Student: A loop phenylalanine stands out at this site, with several nanobody side chains gathered around it. It belongs to the target, a Rap1a immunity protein domain-containing protein from Comamonadaceae.

Target: MKLMFTIASAALLSAASLSFAAEPARFSKDEKALQKAVSDTEMCFHLAGEFNGDGSARDKEINRMQRKHCNKAGQQLLQKAYRANPQDARLYPAVLMLNSLTTEFLPKAEVARLCAASKTELVCP

Starting nanobody: QLQLVESGGGLVQAGGSMRLSCAASRNIIDYAVGWHRQAPGKQRELVAKIMRALTFYADSVKGRFTISRDNTKNTVYLQMNSLKVEDTAVYYCAAQDLDDYDQYWGQGTQVTVSS

Tutor: Every structure and binding change here is computed, not measured. Numbering is sequential along each chain, not an antibody scheme. Mutated residues are always the binder's, and the partners they touch are the target's.

Student: Ala53 rests on target Pro125, and Phe56 on His46. Any binding penalty from Ala53→Gly + Phe56→Tyr?

Tutor: Yes, a predicted penalty. Gly53 only grazes Glu104 and Pro125, while Tyr56 leaves His46 and brushes Leu122. Looser packing may be responsible.

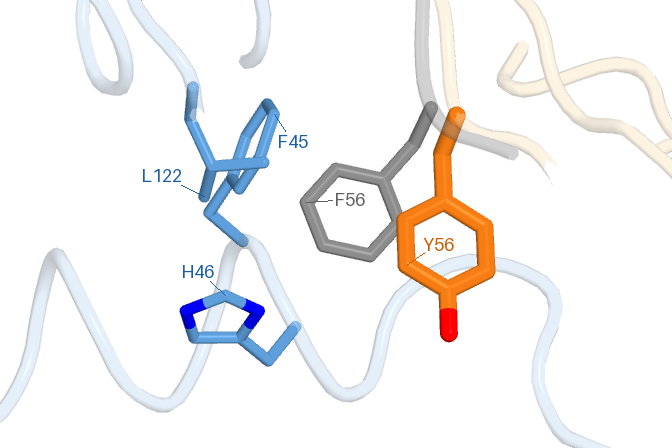
Phe56→Tyr, with the old side chain gray, the new orange, and target Phe45, His46 and Leu122 blue. The close-ups each come from a single predicted structure, whose polar contacts are dashed; the discussion ignores those that don't recur across predictions.

Student: Tyr101 touches target Gln66 and Cys70, and Gln103 touches that loop phenylalanine, Phe51. What is the expected outcome of Tyr101→Asn + Gln103→Tyr?

Tutor: Probably greatly diminished binding. No reliable complex emerges, though losing the ring at 101 is a plausible cause.

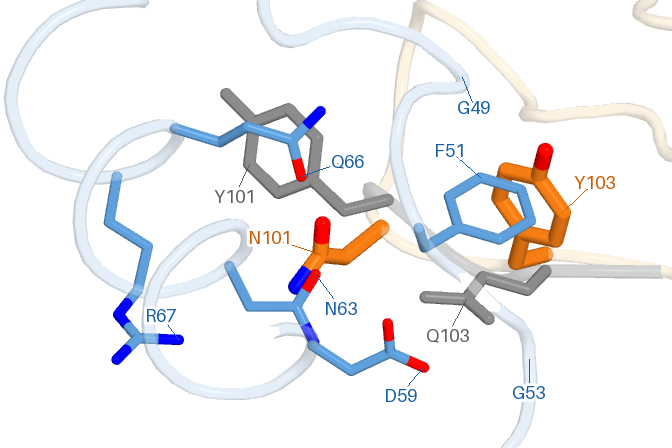
Tyr101→Asn + Gln103→Tyr, overlaid on the earlier pose near target Phe51 and Gln66.

Student: Met51 contacts target Phe45, Ala48, Ser100 and Leu101; Arg52 contacts Ser100, Thr102 and Glu104. Is Met51→Glu + Arg52→Gly + Tyr101→Phe + Gln103→Tyr worth synthesizing for tighter binding?

Tutor: No, it is predicted to bind far worse. Its placement is uncertain; glutamate may suit methionine's largely nonpolar surroundings poorly.

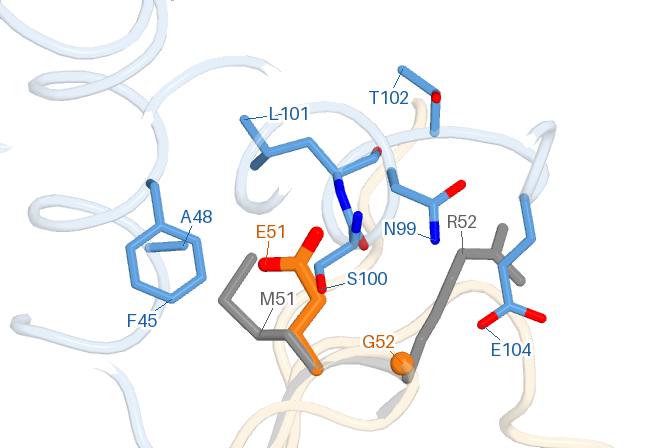
Met51→Glu + Arg52→Gly, overlaid on the earlier pose near target Phe45 and Glu104.

Student: Thr55 hydrogen-bonds to target Val123, backbone to backbone. Should Thr55→Ala + Phe56→His enhance or reduce affinity?

Tutor: It is expected to enhance it, making this the best design so far. Ala55 keeps the backbone bond, and His56 touches and hydrogen-bonds to Glu121, a plausible source of the gain. Binder Tyr101 also reaches Arg67.

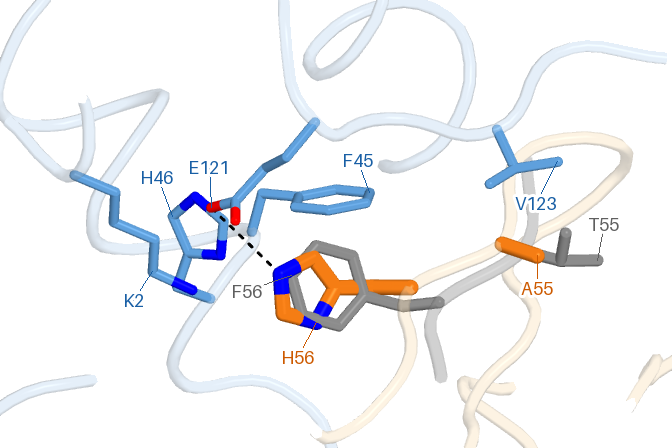
Thr55→Ala + Phe56→His beside target Glu121 and Val123.

Student: In that design, Leu54 nestles among target Phe45, Leu96, Ser100, Leu122 and Cys124, Tyr57 touches Val123, and Asp100 grazes Arg67. Any penalty from Leu54→Ile + Tyr57→Ala + Asp100→Tyr + Tyr101→Thr?

Tutor: Yes, modelled binding weakens. Ile54 misses Leu96, and Ala57 and Thr101 hold no lasting contacts. Tyr100 reaches Cys44, Gln66 and Cys70, apparently without compensating.

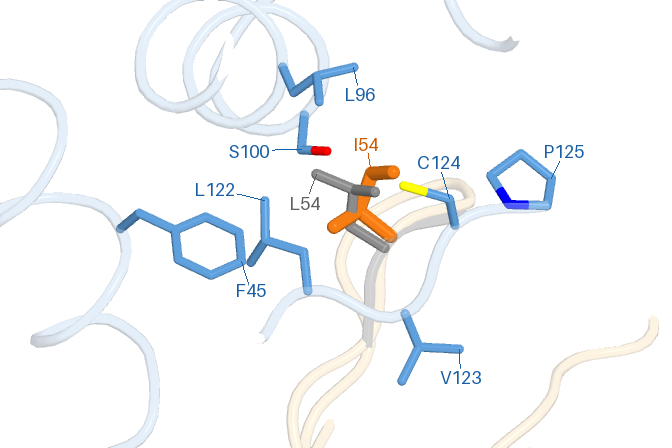
Leu54→Ile among target Phe45, Leu96 and Leu122.

Student: Ala32 meets target Ala48, and Leu98 meets target Leu101. What should I expect from Ala32→Leu + Leu98→Phe + Tyr101→Ala + Gln103→Leu?

Tutor: Much weaker predicted binding, with no trustworthy arrangement. Crowding at 32 or 98 could contribute, as could removing Tyr101's ring.

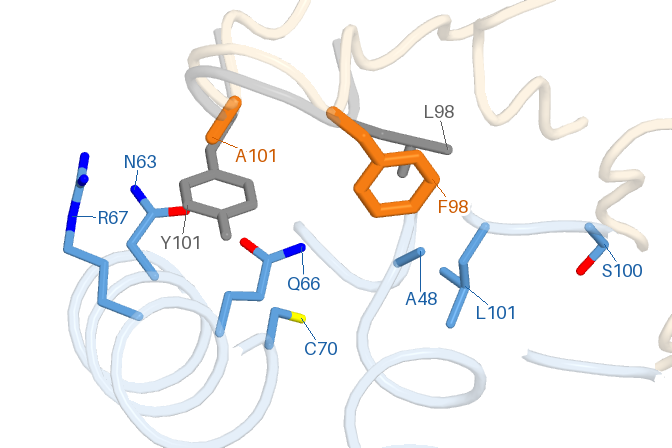
Leu98→Phe + Tyr101→Ala, overlaid on the earlier pose near target Gln66 and Leu101.

Student: Is Leu98→Asp + Tyr101→Ser, at two of those positions, worth making?

Tutor: No, computed binding is far worse, and the geometry is unresolved. Aspartate likely makes a poor neighbour for the target's nonpolar Leu101, and serine cannot match tyrosine's reach.

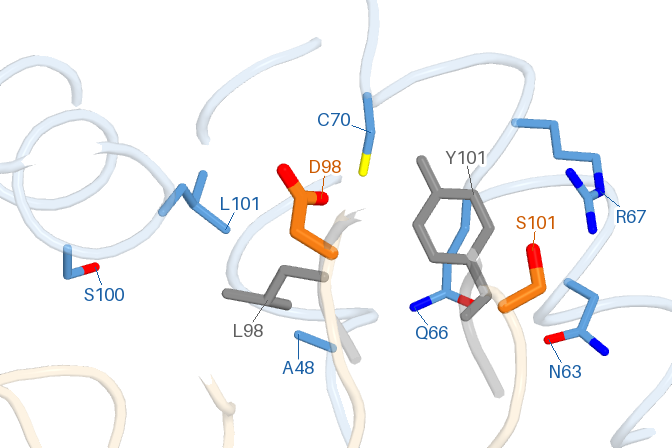
Leu98→Asp + Tyr101→Ser, overlaid on the earlier pose near target Arg67 and Leu101.

Student: With Leu54 in its pocket and Tyr101 against target Gln66 and Arg67, is Leu54→Val + Tyr101→Arg affinity-enhancing or affinity-reducing?

Tutor: Expected to be strongly reducing. No dependable pose shows why, but valine may underfill the pocket, and Arg67 may repel the new arginine.

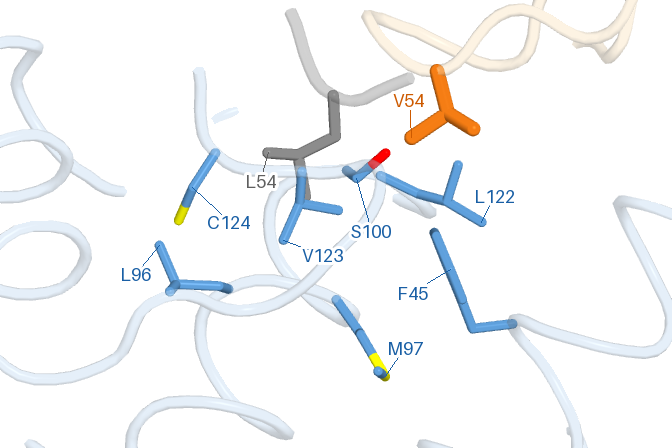
Leu54→Val among target Phe45, Leu96 and Leu122.

Student: Gln96 lies against target Phe51 and hydrogen-bonds to Gln66 and Gly49's backbone; Ala53 still touches Pro125. Any penalty from Ala53→Gly + Gln96→Trp?

Tutor: None; it's a predicted bonus, and both mutations carry forward. Trp96 covers Ala48, Gly49 and Phe51, while Gly53 makes only glancing contacts. The broad indole may suit the exposed surface around Gly49, although neither mutation is tested alone.

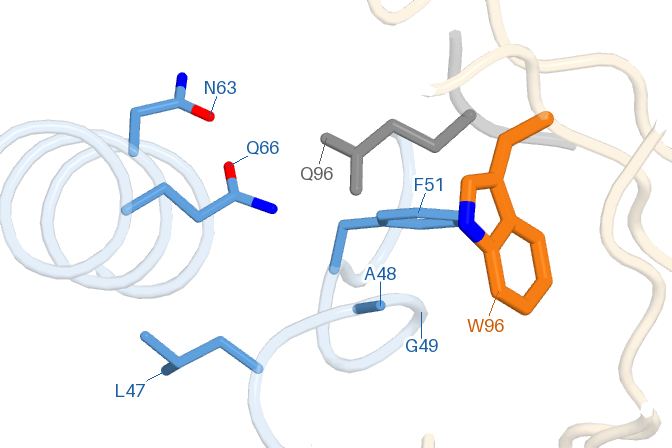
Gln96→Trp beside target Ala48, Gly49 and Phe51.

Student: Lys49 hydrogen-bonds to the target backbone at Phe45 and Ala48, and Ala94 skims Phe51. What is the expected outcome of Lys49→Trp + Leu54→Phe + Ala94→Val + Trp96→Met?

Tutor: Probably sharply diminished binding, with no convincing modelled complex. Losing lysine's hydrogen bonds and the ring at 96 could both matter.

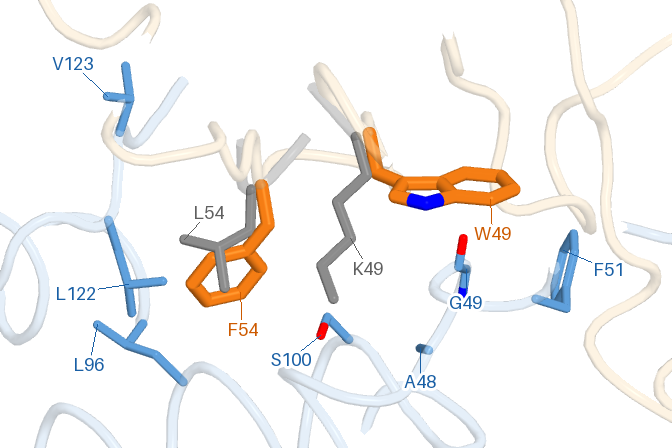
Lys49→Trp + Leu54→Phe, overlaid on the earlier pose near target Ala48 and Leu96.

Student: Is Leu54→Ile + Trp96→Phe, changing the pocket residue and the ring over target Gly49, worth synthesizing?

Tutor: No, it is predicted to bind far worse. Ile54 retains only Leu122 and Cys124, and Phe96 loses Ala48. Isoleucine's branch near the backbone and the smaller ring may each fit less well.

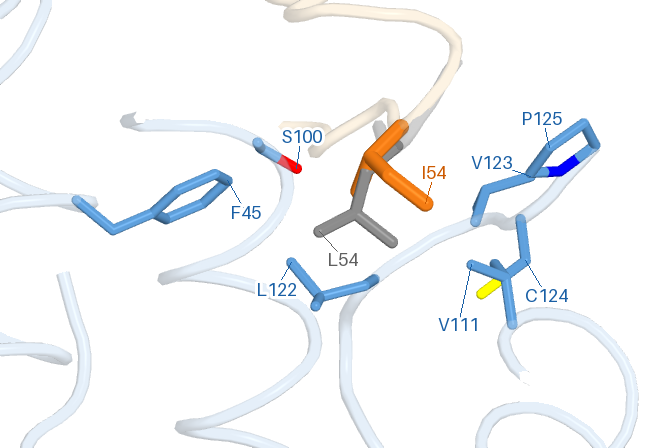
Leu54→Ile among target Phe45, Leu122 and Cys124.

Student: Tyr57 leans on target Val123, and Ala94 hardly reaches Phe51. Would Tyr57→Ile + Ala94→Arg enhance or reduce affinity?

Tutor: Neither is expected, so it isn't kept. Arg94 hydrogen-bonds to the backbones of Gly49 and Phe51, but Ile57 releases Val123 and binder Gln103 leaves Phe51. Gains and losses may cancel.

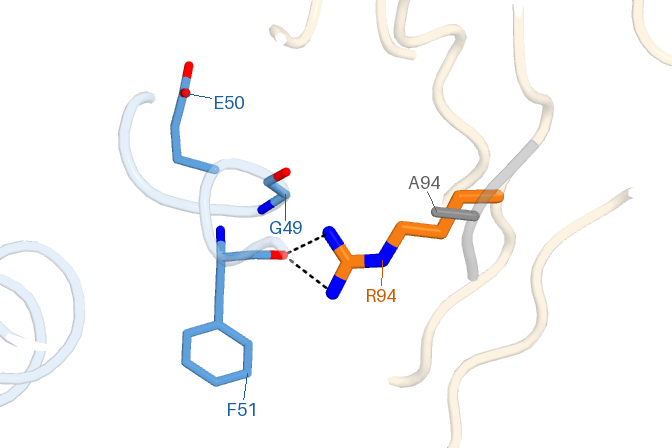
Ala94→Arg beside target Gly49, Glu50 and Phe51.

Student: Lys49 and Leu54 both touch target Phe45. Any penalty from Lys49→Arg + Leu54→Asn?

Tutor: Yes, a large computed penalty, with no settled placement. Polar asparagine probably suits the greasy pocket poorly, and arginine may not reproduce lysine's bonding geometry.

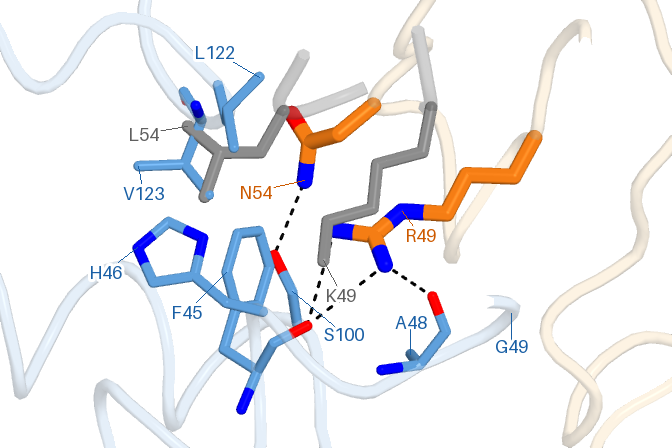
Lys49→Arg + Leu54→Asn near target Phe45, Ala48 and Leu122.

Student: His56 now sits against target Phe45, His46 and Leu122, Ala55 bonds to Val123, and Tyr101 brushes Gln66. What do you expect from Ala55→Ser + His56→Val + Tyr101→Glu + Gln103→Tyr?

Tutor: Greatly diminished binding is predicted. The contacts are too uncertain to explain it, though the rings at 56 and 101 are both gone.

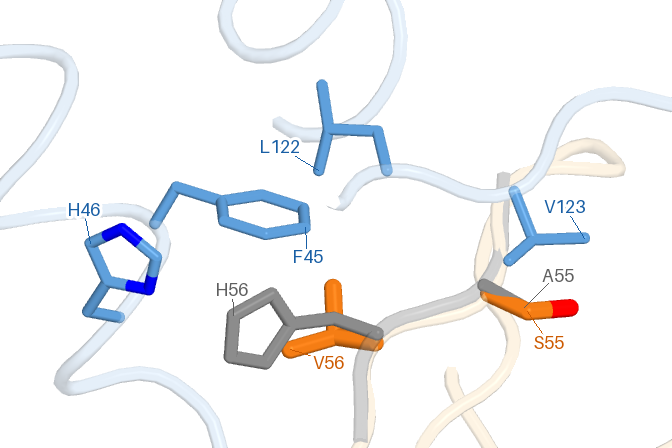
Ala55→Ser + His56→Val, overlaid on the earlier pose near target His46 and Val123.

Student: Met51 and Leu54 share target Phe45 and Ser100, while Gly53 and Ala55 lie by Val123. Is Met51→Ser + Gly53→Ile + Leu54→Val + Ala55→Ile worth making?

Tutor: No, expected binding is much worse. The nanobody docks differently: Ser51 and Ile55 lack stable partners, Val54 grazes Gly49, and Ile53 takes Phe45. Shrinking two hydrophobic anchors may unseat the loop.

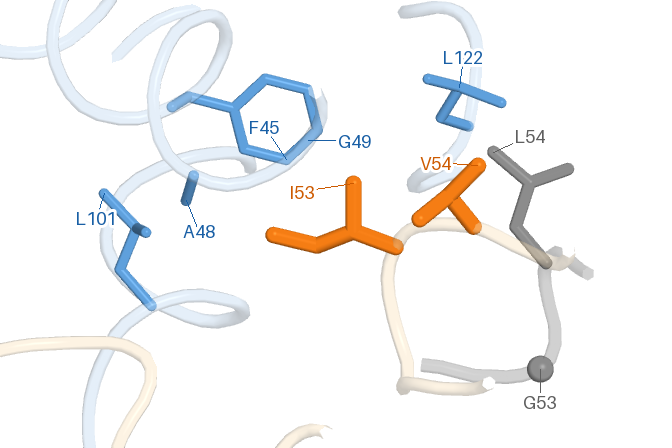
Gly53→Ile + Leu54→Val near target Phe45 and Gly49, with the old binder overlaid on the new pose.

Student: Leu54 occupies its pocket, and Tyr57, Leu98 and Gln103 touch target Val123, Leu101 and Phe51, respectively. Is Leu54→Phe + Tyr57→Phe + Leu98→Ile + Gln103→Tyr enhancing or reducing?

Tutor: Expected to be affinity-enhancing, and it becomes the best design so far. Phe54 gives up Phe45 but adds Val111 and Pro125. Tyr103 lies against Gly49 and Phe51, hydrogen-bonding to Gly49's backbone, while Phe57 and Ile98 keep the same partners. Fuller packing may explain the gain, though Phe54 and Tyr103 also appear in losing variants, so context matters.

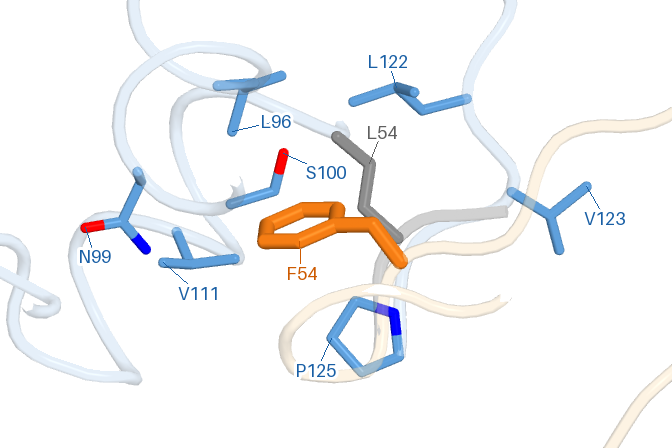
Leu54→Phe among target Leu96, Val111 and Pro125.

Student: Here His56 hydrogen-bonds to target Glu121, and Tyr101 rests on Gln66. Any penalty from His56→Tyr + Phe57→Leu + Tyr101→Phe + Tyr103→His?

Tutor: Yes, a heavy predicted penalty. Tyr56 touches Glu121 without bonding, His103 keeps only Phe51, and Leu57 and Phe101 scarcely reach their partners. The lost hydrogen bonds probably contribute.

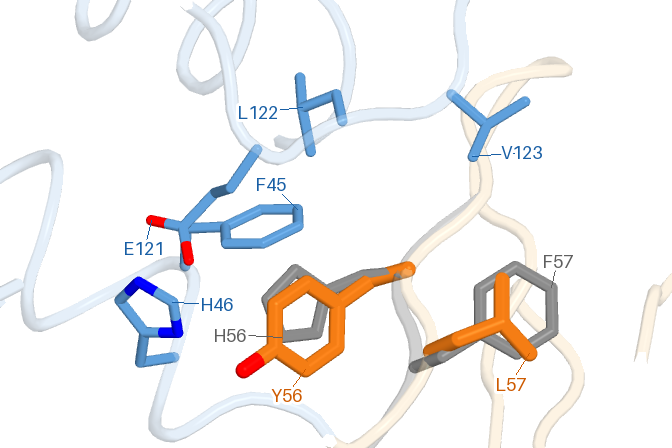
His56→Tyr + Phe57→Leu beside target Glu121 and Val123.

Student: Arg52 and Ala55 bond to the target backbone at Thr102 and Val123, flanking Phe54 in its pocket. What is the expected outcome of Arg52→Gly + Phe54→Leu + Ala55→Pro + His56→Phe?

Tutor: Probably far weaker binding, with no credible computed pose. Proline lacks a backbone NH and could disrupt the Val123 pairing, while positions 52 and 56 lose hydrogen-bonding side chains.

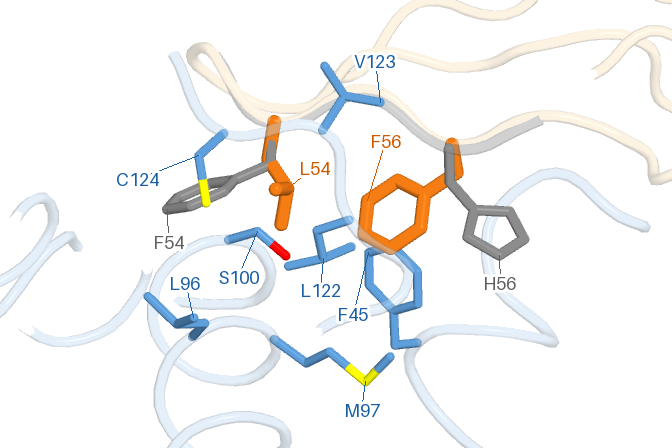
Phe54→Leu + His56→Phe, overlaid on the earlier pose near target Phe45, Leu96 and Leu122.

Student: Which design is best overall?

Tutor: The one carrying Ala53→Gly + Leu54→Phe + Thr55→Ala + Phe56→His + Tyr57→Phe + Gln96→Trp + Leu98→Ile + Gln103→Tyr. It is predicted to bind far better than the start, with a confidently modelled interface.

Its sequence: QLQLVESGGGLVQAGGSMRLSCAASRNIIDYAVGWHRQAPGKQRELVAKIMRGFAHFADSVKGRFTISRDNTKNTVYLQMNSLKVEDTAVYYCAAWDIDDYDYYWGQGTQVTVSS

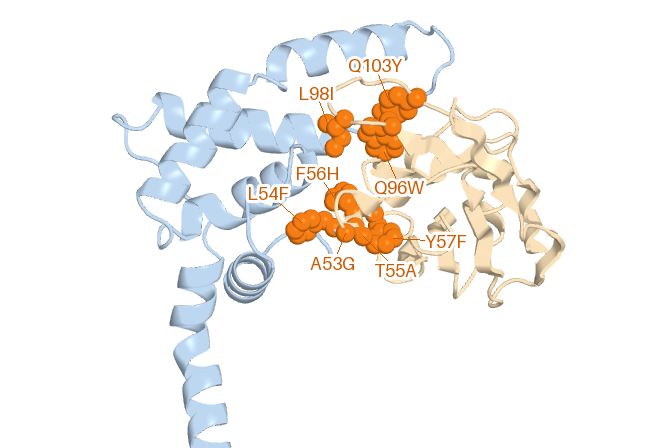
The whole final complex, target pale blue and binder pale orange, with side chains that differ from the start as orange spheres.

Student: So what does this target want from a binder?

Tutor: The predictions favor two packed patches edged with hydrogen bonds, though each position's role is inferred from combined mutations. In CDR2, they favor Met51 against target Phe45, and phenylalanine or leucine at 54 in the pocket by Leu96 and Leu122. Around these, binder Lys49, Arg52 and Ala55 bond to the target backbone, and His56 bonds to Glu121.

In CDR3, they favor broad aromatics, Trp96 and Tyr103, over the target loop from Ala48 to Phe51, and leucine or isoleucine at 98 against target Leu101. They also favor keeping binder Tyr101, since every variant replacing it fares worse. They disfavor polar or beta-branched residues at 54, small or charged ones at 51, proline at 55, and replacing Lys49.